Scientist: What surface does the binder cover on this FAS1-like dehydratase domain-containing protein from Alphaproteobacteria?

The target sequence is MEIDRNLIGTSSEAWVVEVERGAIRRFADAIGDENPLWRDGDFARAQGYPDVIAPPSFPVSFVMPGIPPWWEGLDRKRFLAGEHGFSYERAITVGDVLTLRMTLLDVMRKEGRSGAMDLMLQEVRGVDAEGRDVFAHRRTTVYRGVDSKVRGS

The starting binder is MIDELAIVAAREFTKEAGGGGEVKSLTIRPISPKIVEVELTLEKDGEEMRIRTEIPLPDFEKLFQ

Colleague: It covers an exposed strand and a neighboring, largely hydrophobic patch. The binder's first strand pairs with target H84, F86 and Y88, while its helix lies over target I31, P56 and V60 and reaches D33. The structures and every change in binding come from calculation, not experiment.

Scientist: The first step makes two replacements in the binder, F13E and S25V. F13 rests on target P56, and S25 on target S87. What happens?

Colleague: The predicted effect is strongly negative, and no reliable pose emerges. A charge may be unwelcome against the proline ring, but the two replacements cannot be judged separately.

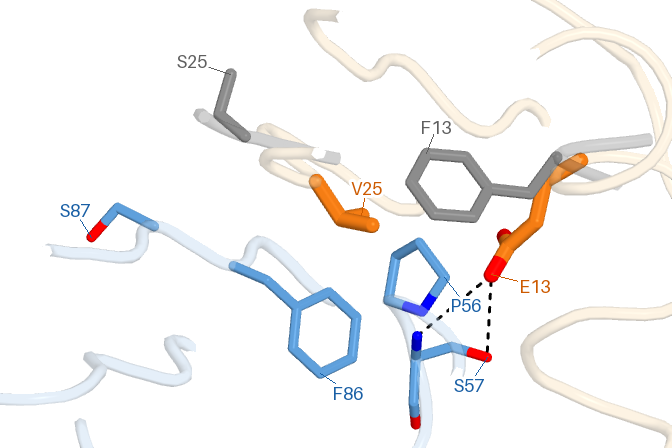
S25V and F13E near target P56, S57, F86 and S87, with old side chains gray, new ones orange and target residues blue. Throughout, dashed lines are the polar contacts of just the one model drawn; a bond that most other predictions lack is treated as absent in the text.

Scientist: What about L5M, F13Y, L26V and L63F? L5 grazes target A81 and G82, F13 meets P56, and L63 brushes A30. L26 lies against target P56, S57 and F86, pairing backbones with F86.

Colleague: The calculation heavily disfavors them, again without a dependable pose. Shortening the well-connected L26 is one possible cause among several.

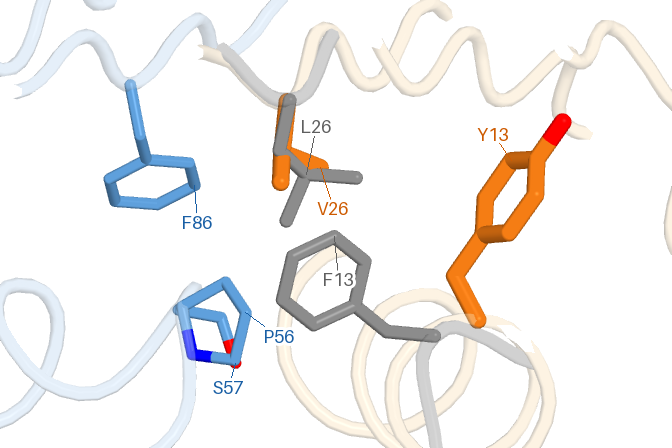
L26V and F13Y beside target P56, S57 and F86.

Scientist: Next come D3N and A10F. D3 touches and hydrogen-bonds to target H84, and A10 sits on target I31.

Colleague: Predicted affinity hardly moves. N3 still touches H84 but lacks the hydrogen bond. F10 reaches target W38 and P56, while binder F13 loses P56 and T14 stops packing against D33. The gains and losses may cancel.

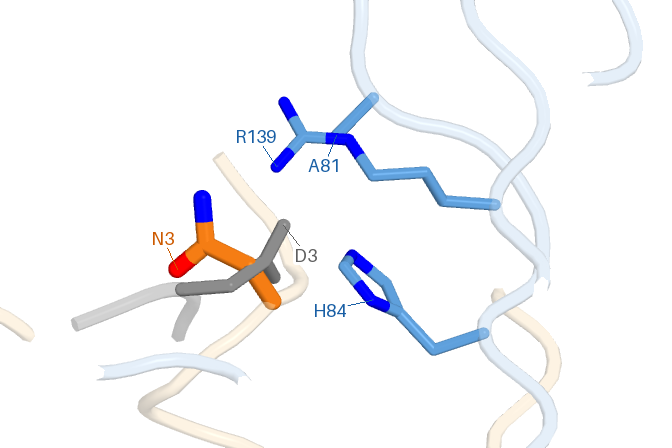
D3N with target A81, H84 and R139.

Scientist: And A6V with T14K? A6 contacts target V60, while T14 hydrogen-bonds to target D33 and leans on D33 and N35.

Colleague: Predicted affinity increases, so this becomes the parent sequence, the best so far and the basis for further replacements. V6 keeps V60, and K14 rests on D33 without the hydrogen bond. Valine may fill the space better, and lysine may suit the acidic loop, though neither is isolated.

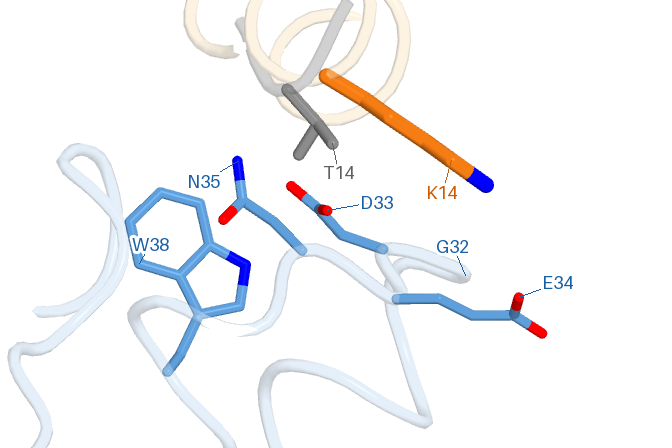
T14K near target G32, D33, E34, N35 and W38.

Scientist: How do I2L and I28V fare? Here I2 only skims target V60, and I28 has a backbone hydrogen bond with target H84.

Colleague: The predicted effect is negative. V28 keeps that bond, L2 meets target A81, and binder R11 bonds to the backbone of target G32. However, binder V6 loses V60, so the helix may sit less snugly.

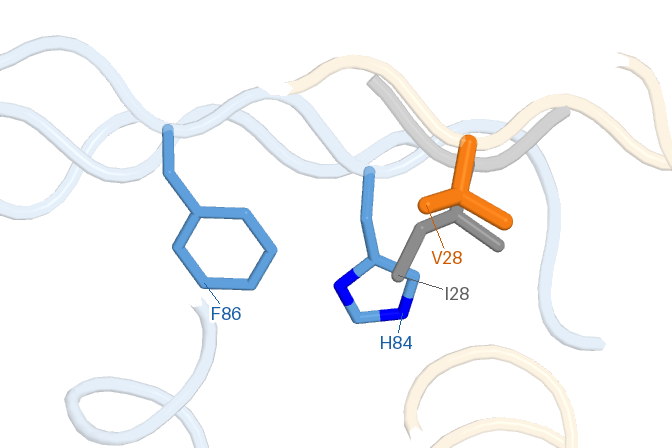
I28V beside target H84 and F86.

Scientist: Suppose the only replacement is F13V, where the phenylalanine lies on target P56.

Colleague: That is strongly favored by the calculation and joins the parent sequence. V13 still touches P56, and binder I28 now packs against target H84, although L26 loses target S57. A compact hydrophobic side chain probably lets the binder settle better than the bulky ring does.

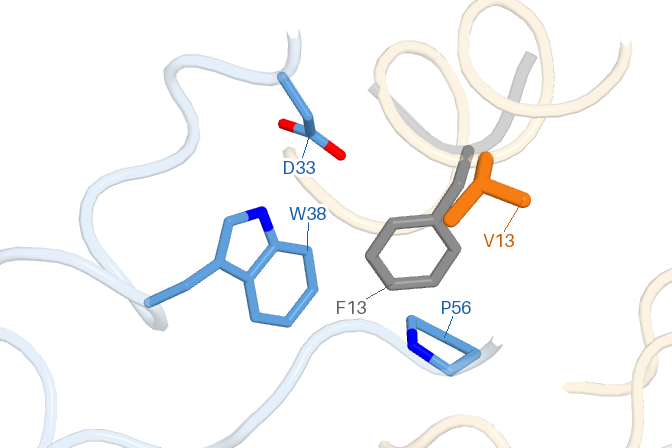
F13V with target D33, W38 and P56.

Scientist: Now take I7L and T27I. I7 makes slight contact with target A30 and I31, and T27 lies against target E83.

Colleague: Predicted affinity decreases. L7 packs against target F27 and I31, and I27 keeps E83. Putting a nonpolar group beside that acid could cost something, but the contacts offer no clear explanation.

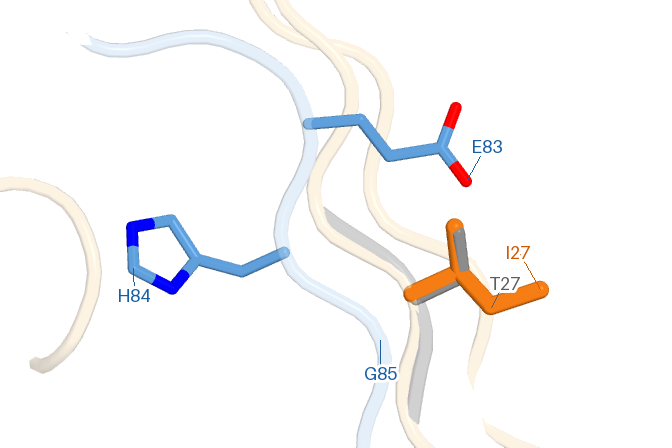
T27I along target E83, H84 and G85.

Scientist: What does I28V do alone? I28 now has both backbone pairing and packing with target H84.

Colleague: There is a large drop in predicted affinity. V28 retains the hydrogen bond but loses the packing. Isoleucine's extra carbon apparently matters, and strand pairing cannot make up for it.

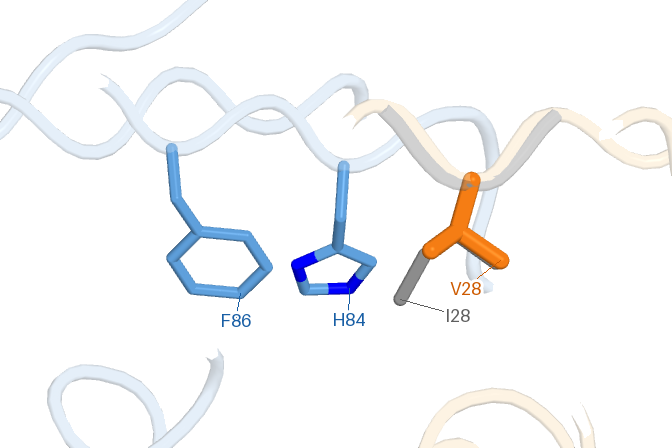
I28V next to target H84 and F86.

Scientist: And L5H, where the leucine only brushes target A81 and G82?

Colleague: It is strongly disfavored by the calculation. H5 finds no lasting partner. Binder I7 gains target I31, but A10, V13 and K14 lose their contacts with target I31, P56 and D33, respectively. Leucine may help position the whole helix.

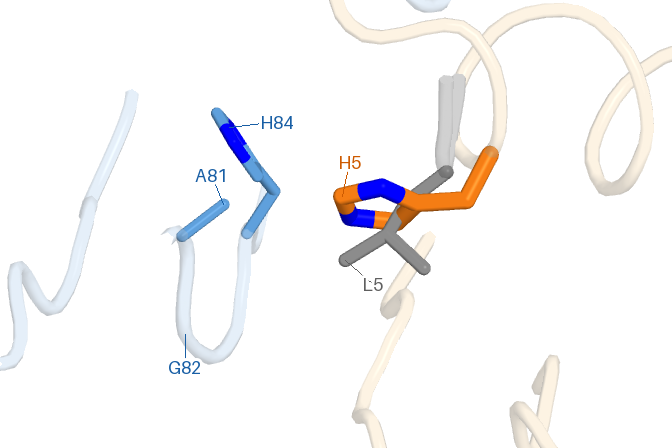
L5H near target A81, G82 and H84.

Scientist: L42, on the binder's second strand, has no persistent target contact. What comes of L42Y?

Colleague: The predicted effect is sharply negative. Y42 also stays clear of the target. Binder V13 loses target P56, while I7 gains I31 and L26 regains S57. The larger ring may alter the binder's internal packing in this sequence.

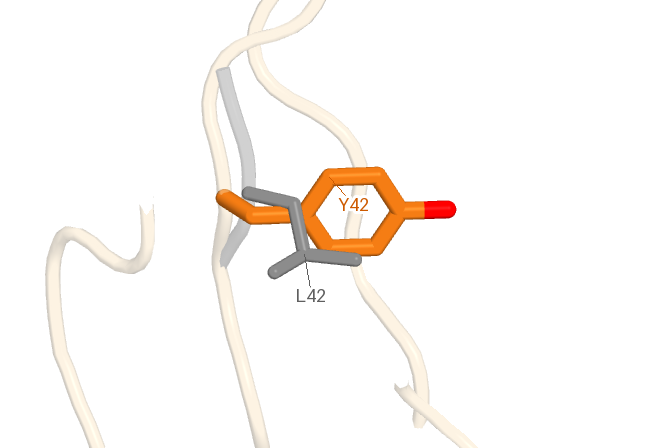
L42Y, with no target residue close enough to draw.

Scientist: Consider D3H, L5N, K14N and R29V. D3 touches and bonds to target H84, L5 grazes A81 and G82, K14 meets D33, and R29 meets E83.

Colleague: Predicted affinity decreases steeply, leaving no trustworthy pose. Two positive charges disappear from beside target acids, which could hurt, but so could the other replacements.

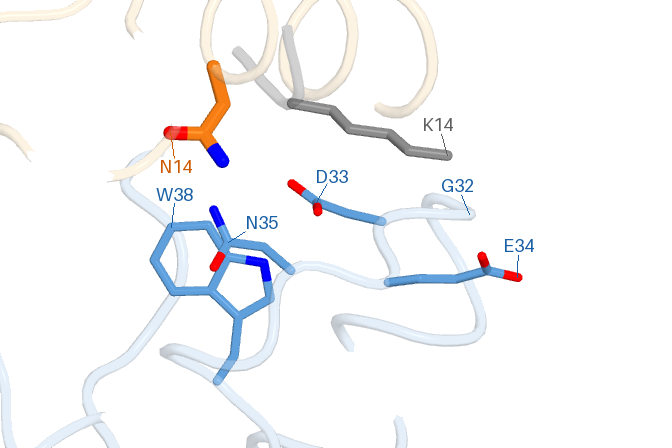
K14N near target G32, D33, E34, N35 and W38, with the variant laid onto the earlier design's pose.

Scientist: How about L5I and V6L? L5 skims target A81 and G82, and in this parent sequence V6 rests on target H84.

Colleague: The calculation disfavors the pair. I5 has no steady contact, and L6 only grazes target I31, S57 and V60. Binder K14 loses target D33, and I28 loses its packing on H84. Side-chain shape seems to matter here even when the chemistry stays hydrophobic.

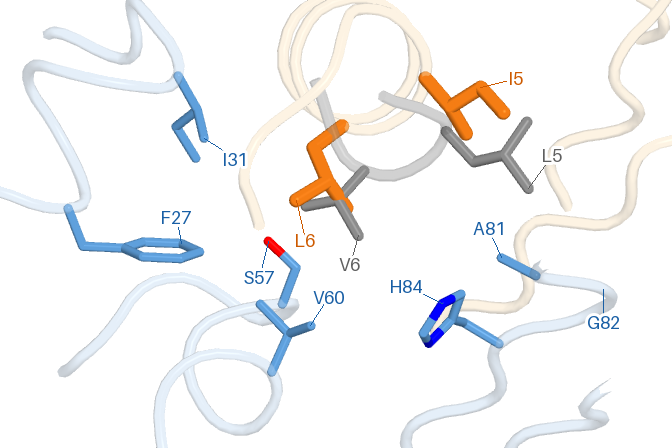
V6L and L5I among target F27, I31, S57, V60, A81, G82 and H84.

Scientist: And V6D, replacing that same valine against target H84?

Colleague: Its predicted effect is very negative. D6 touches target I31 and hydrogen-bonds to S57. That bond probably cannot repay the cost of stripping water from a charge in such nonpolar surroundings.

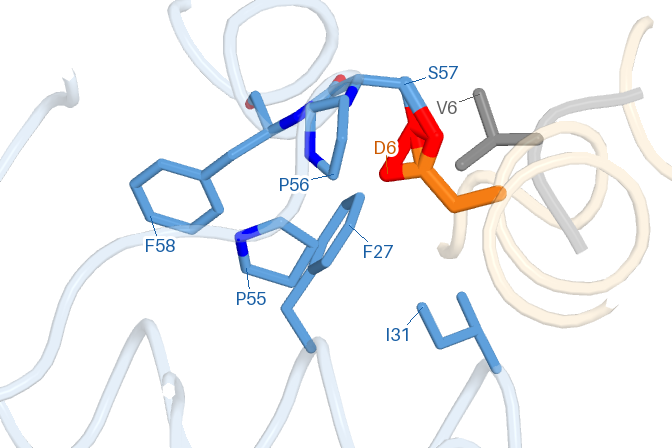
V6D with target F27, I31, P55, P56, S57 and F58, the old binder laid onto the new pose.

Scientist: This step combines I7L, T27I, P30K and I35L. I7 brushes target A30 and I31, T27 meets E83, and P30 meets G82. Binder I35 has no regular target contact.

Colleague: The predicted effect is positive, and all four enter the parent sequence. L7 rests on target I31, I27 skims H84 and G85, and L35 stays off the target. K30 makes a backbone hydrogen bond to target E83, perhaps because removing proline frees an amide to extend the pairing. Since I7L with T27I is disfavored by itself, P30K, I35L or both appear to tip the balance.

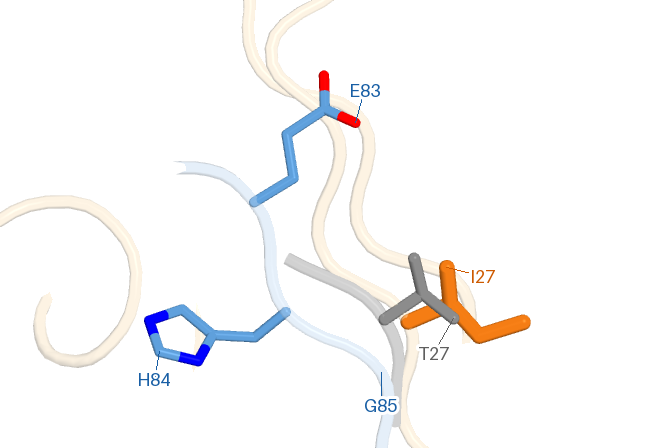
T27I beside target E83, H84 and G85.

Scientist: What about A9G with L42Y? Neither old residue consistently touches the target.

Colleague: Predicted affinity is essentially unchanged, so the parent sequence stays. Neither new residue makes steady contact. Binder L5 gains target G82, while K30 loses its bond to E83, suggesting that bond is dispensable. Tolerance of Y42 may depend on G9 or on the updated parent sequence.

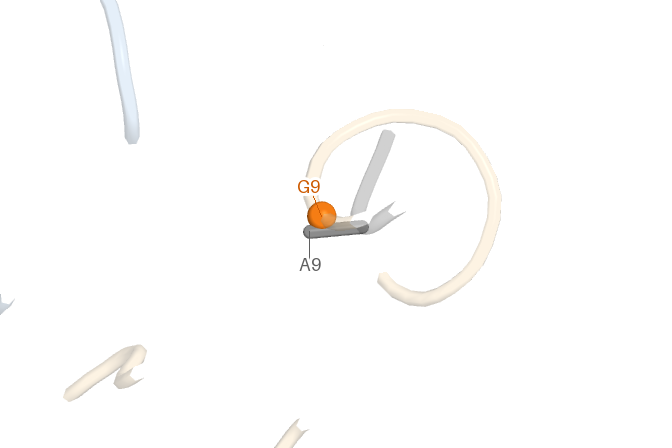
A9G, with no target residue near enough to show.

Scientist: And K62I, in a binder loop with no stable target contact?

Colleague: The predicted effect is neutral, and it is not kept. I62 likewise has no steady partner, which may explain the indifference.

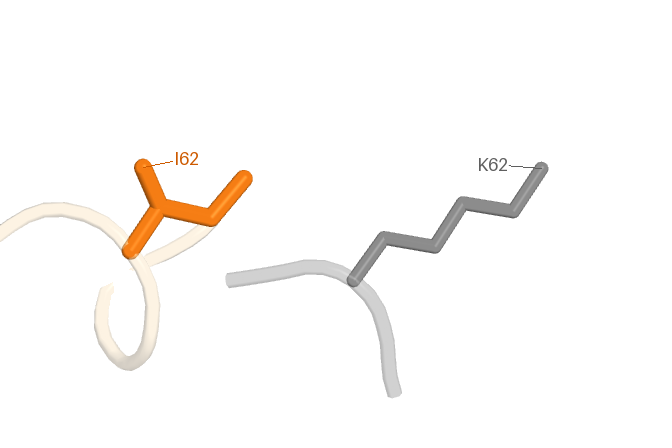
K62I, with the old binder laid onto the new pose and no target residue close enough to draw.

Scientist: Then there are G19D and I28V. Loop residue G19 has no steady target contact, while I28 pairs and packs with target H84.

Colleague: They are heavily disfavored by the calculation, and the pose moves. D19 stays off the target, and V28 again keeps only the backbone bond. Binder I2 trades target F27 and I31 for A81, and A10 loses I31, while V6 gains F86 and L7 gains F27. This fits the penalty for I28V alone, though losing a flexible glycine could contribute.

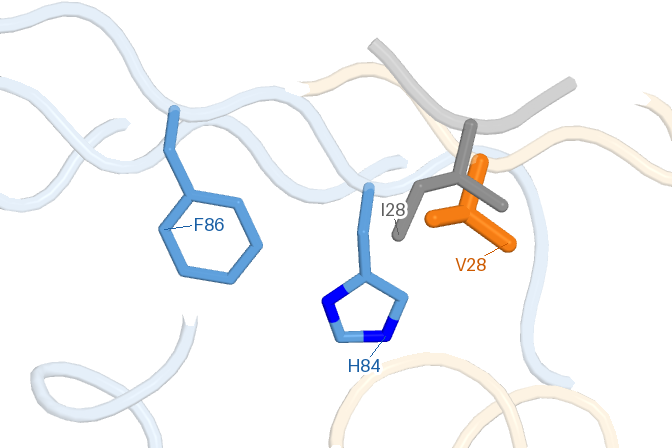
I28V against target H84 and F86.

Scientist: Which design comes out best overall?

Colleague: The one carrying A6V, I7L, F13V, T14K, T27I, P30K and I35L. Its modelled interface is confident, and its predicted affinity is far above that of the start.

Its sequence is MIDELVLVAAREVKKEAGGGGEVKSLIIRKISPKLVEVELTLEKDGEEMRIRTEIPLPDFEKLFQ

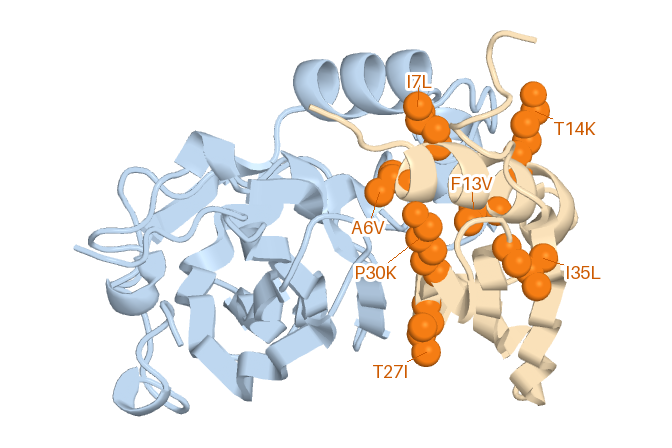
The whole final complex, target pale blue and binder pale orange, with side chains that differ from the start as orange spheres.

Scientist: So what does this target want from a binder?

Colleague: The predictions favor a strand whose positions 24, 26 and 28 pair with target Y88, F86 and H84, with leucine at 26 and especially isoleucine at 28 adding packing. Binder I2, L7 and A10 cover target I31, and V13 and V23 cover P56. Compact hydrophobic side chains suit positions 6 and 13, with the clearest evidence for valine at 13. Binder D3 bonding to target H84, K14 beside D33 and R29 beside E83 complete the interface, though their separate contributions are uncertain.

The calculations argue against shortening I28, putting an acid at 6 or keeping a bulky ring at 13. L5 is best left alone, since every variant replacing it has lower predicted affinity, and even a position away from the target, such as 42, needs care.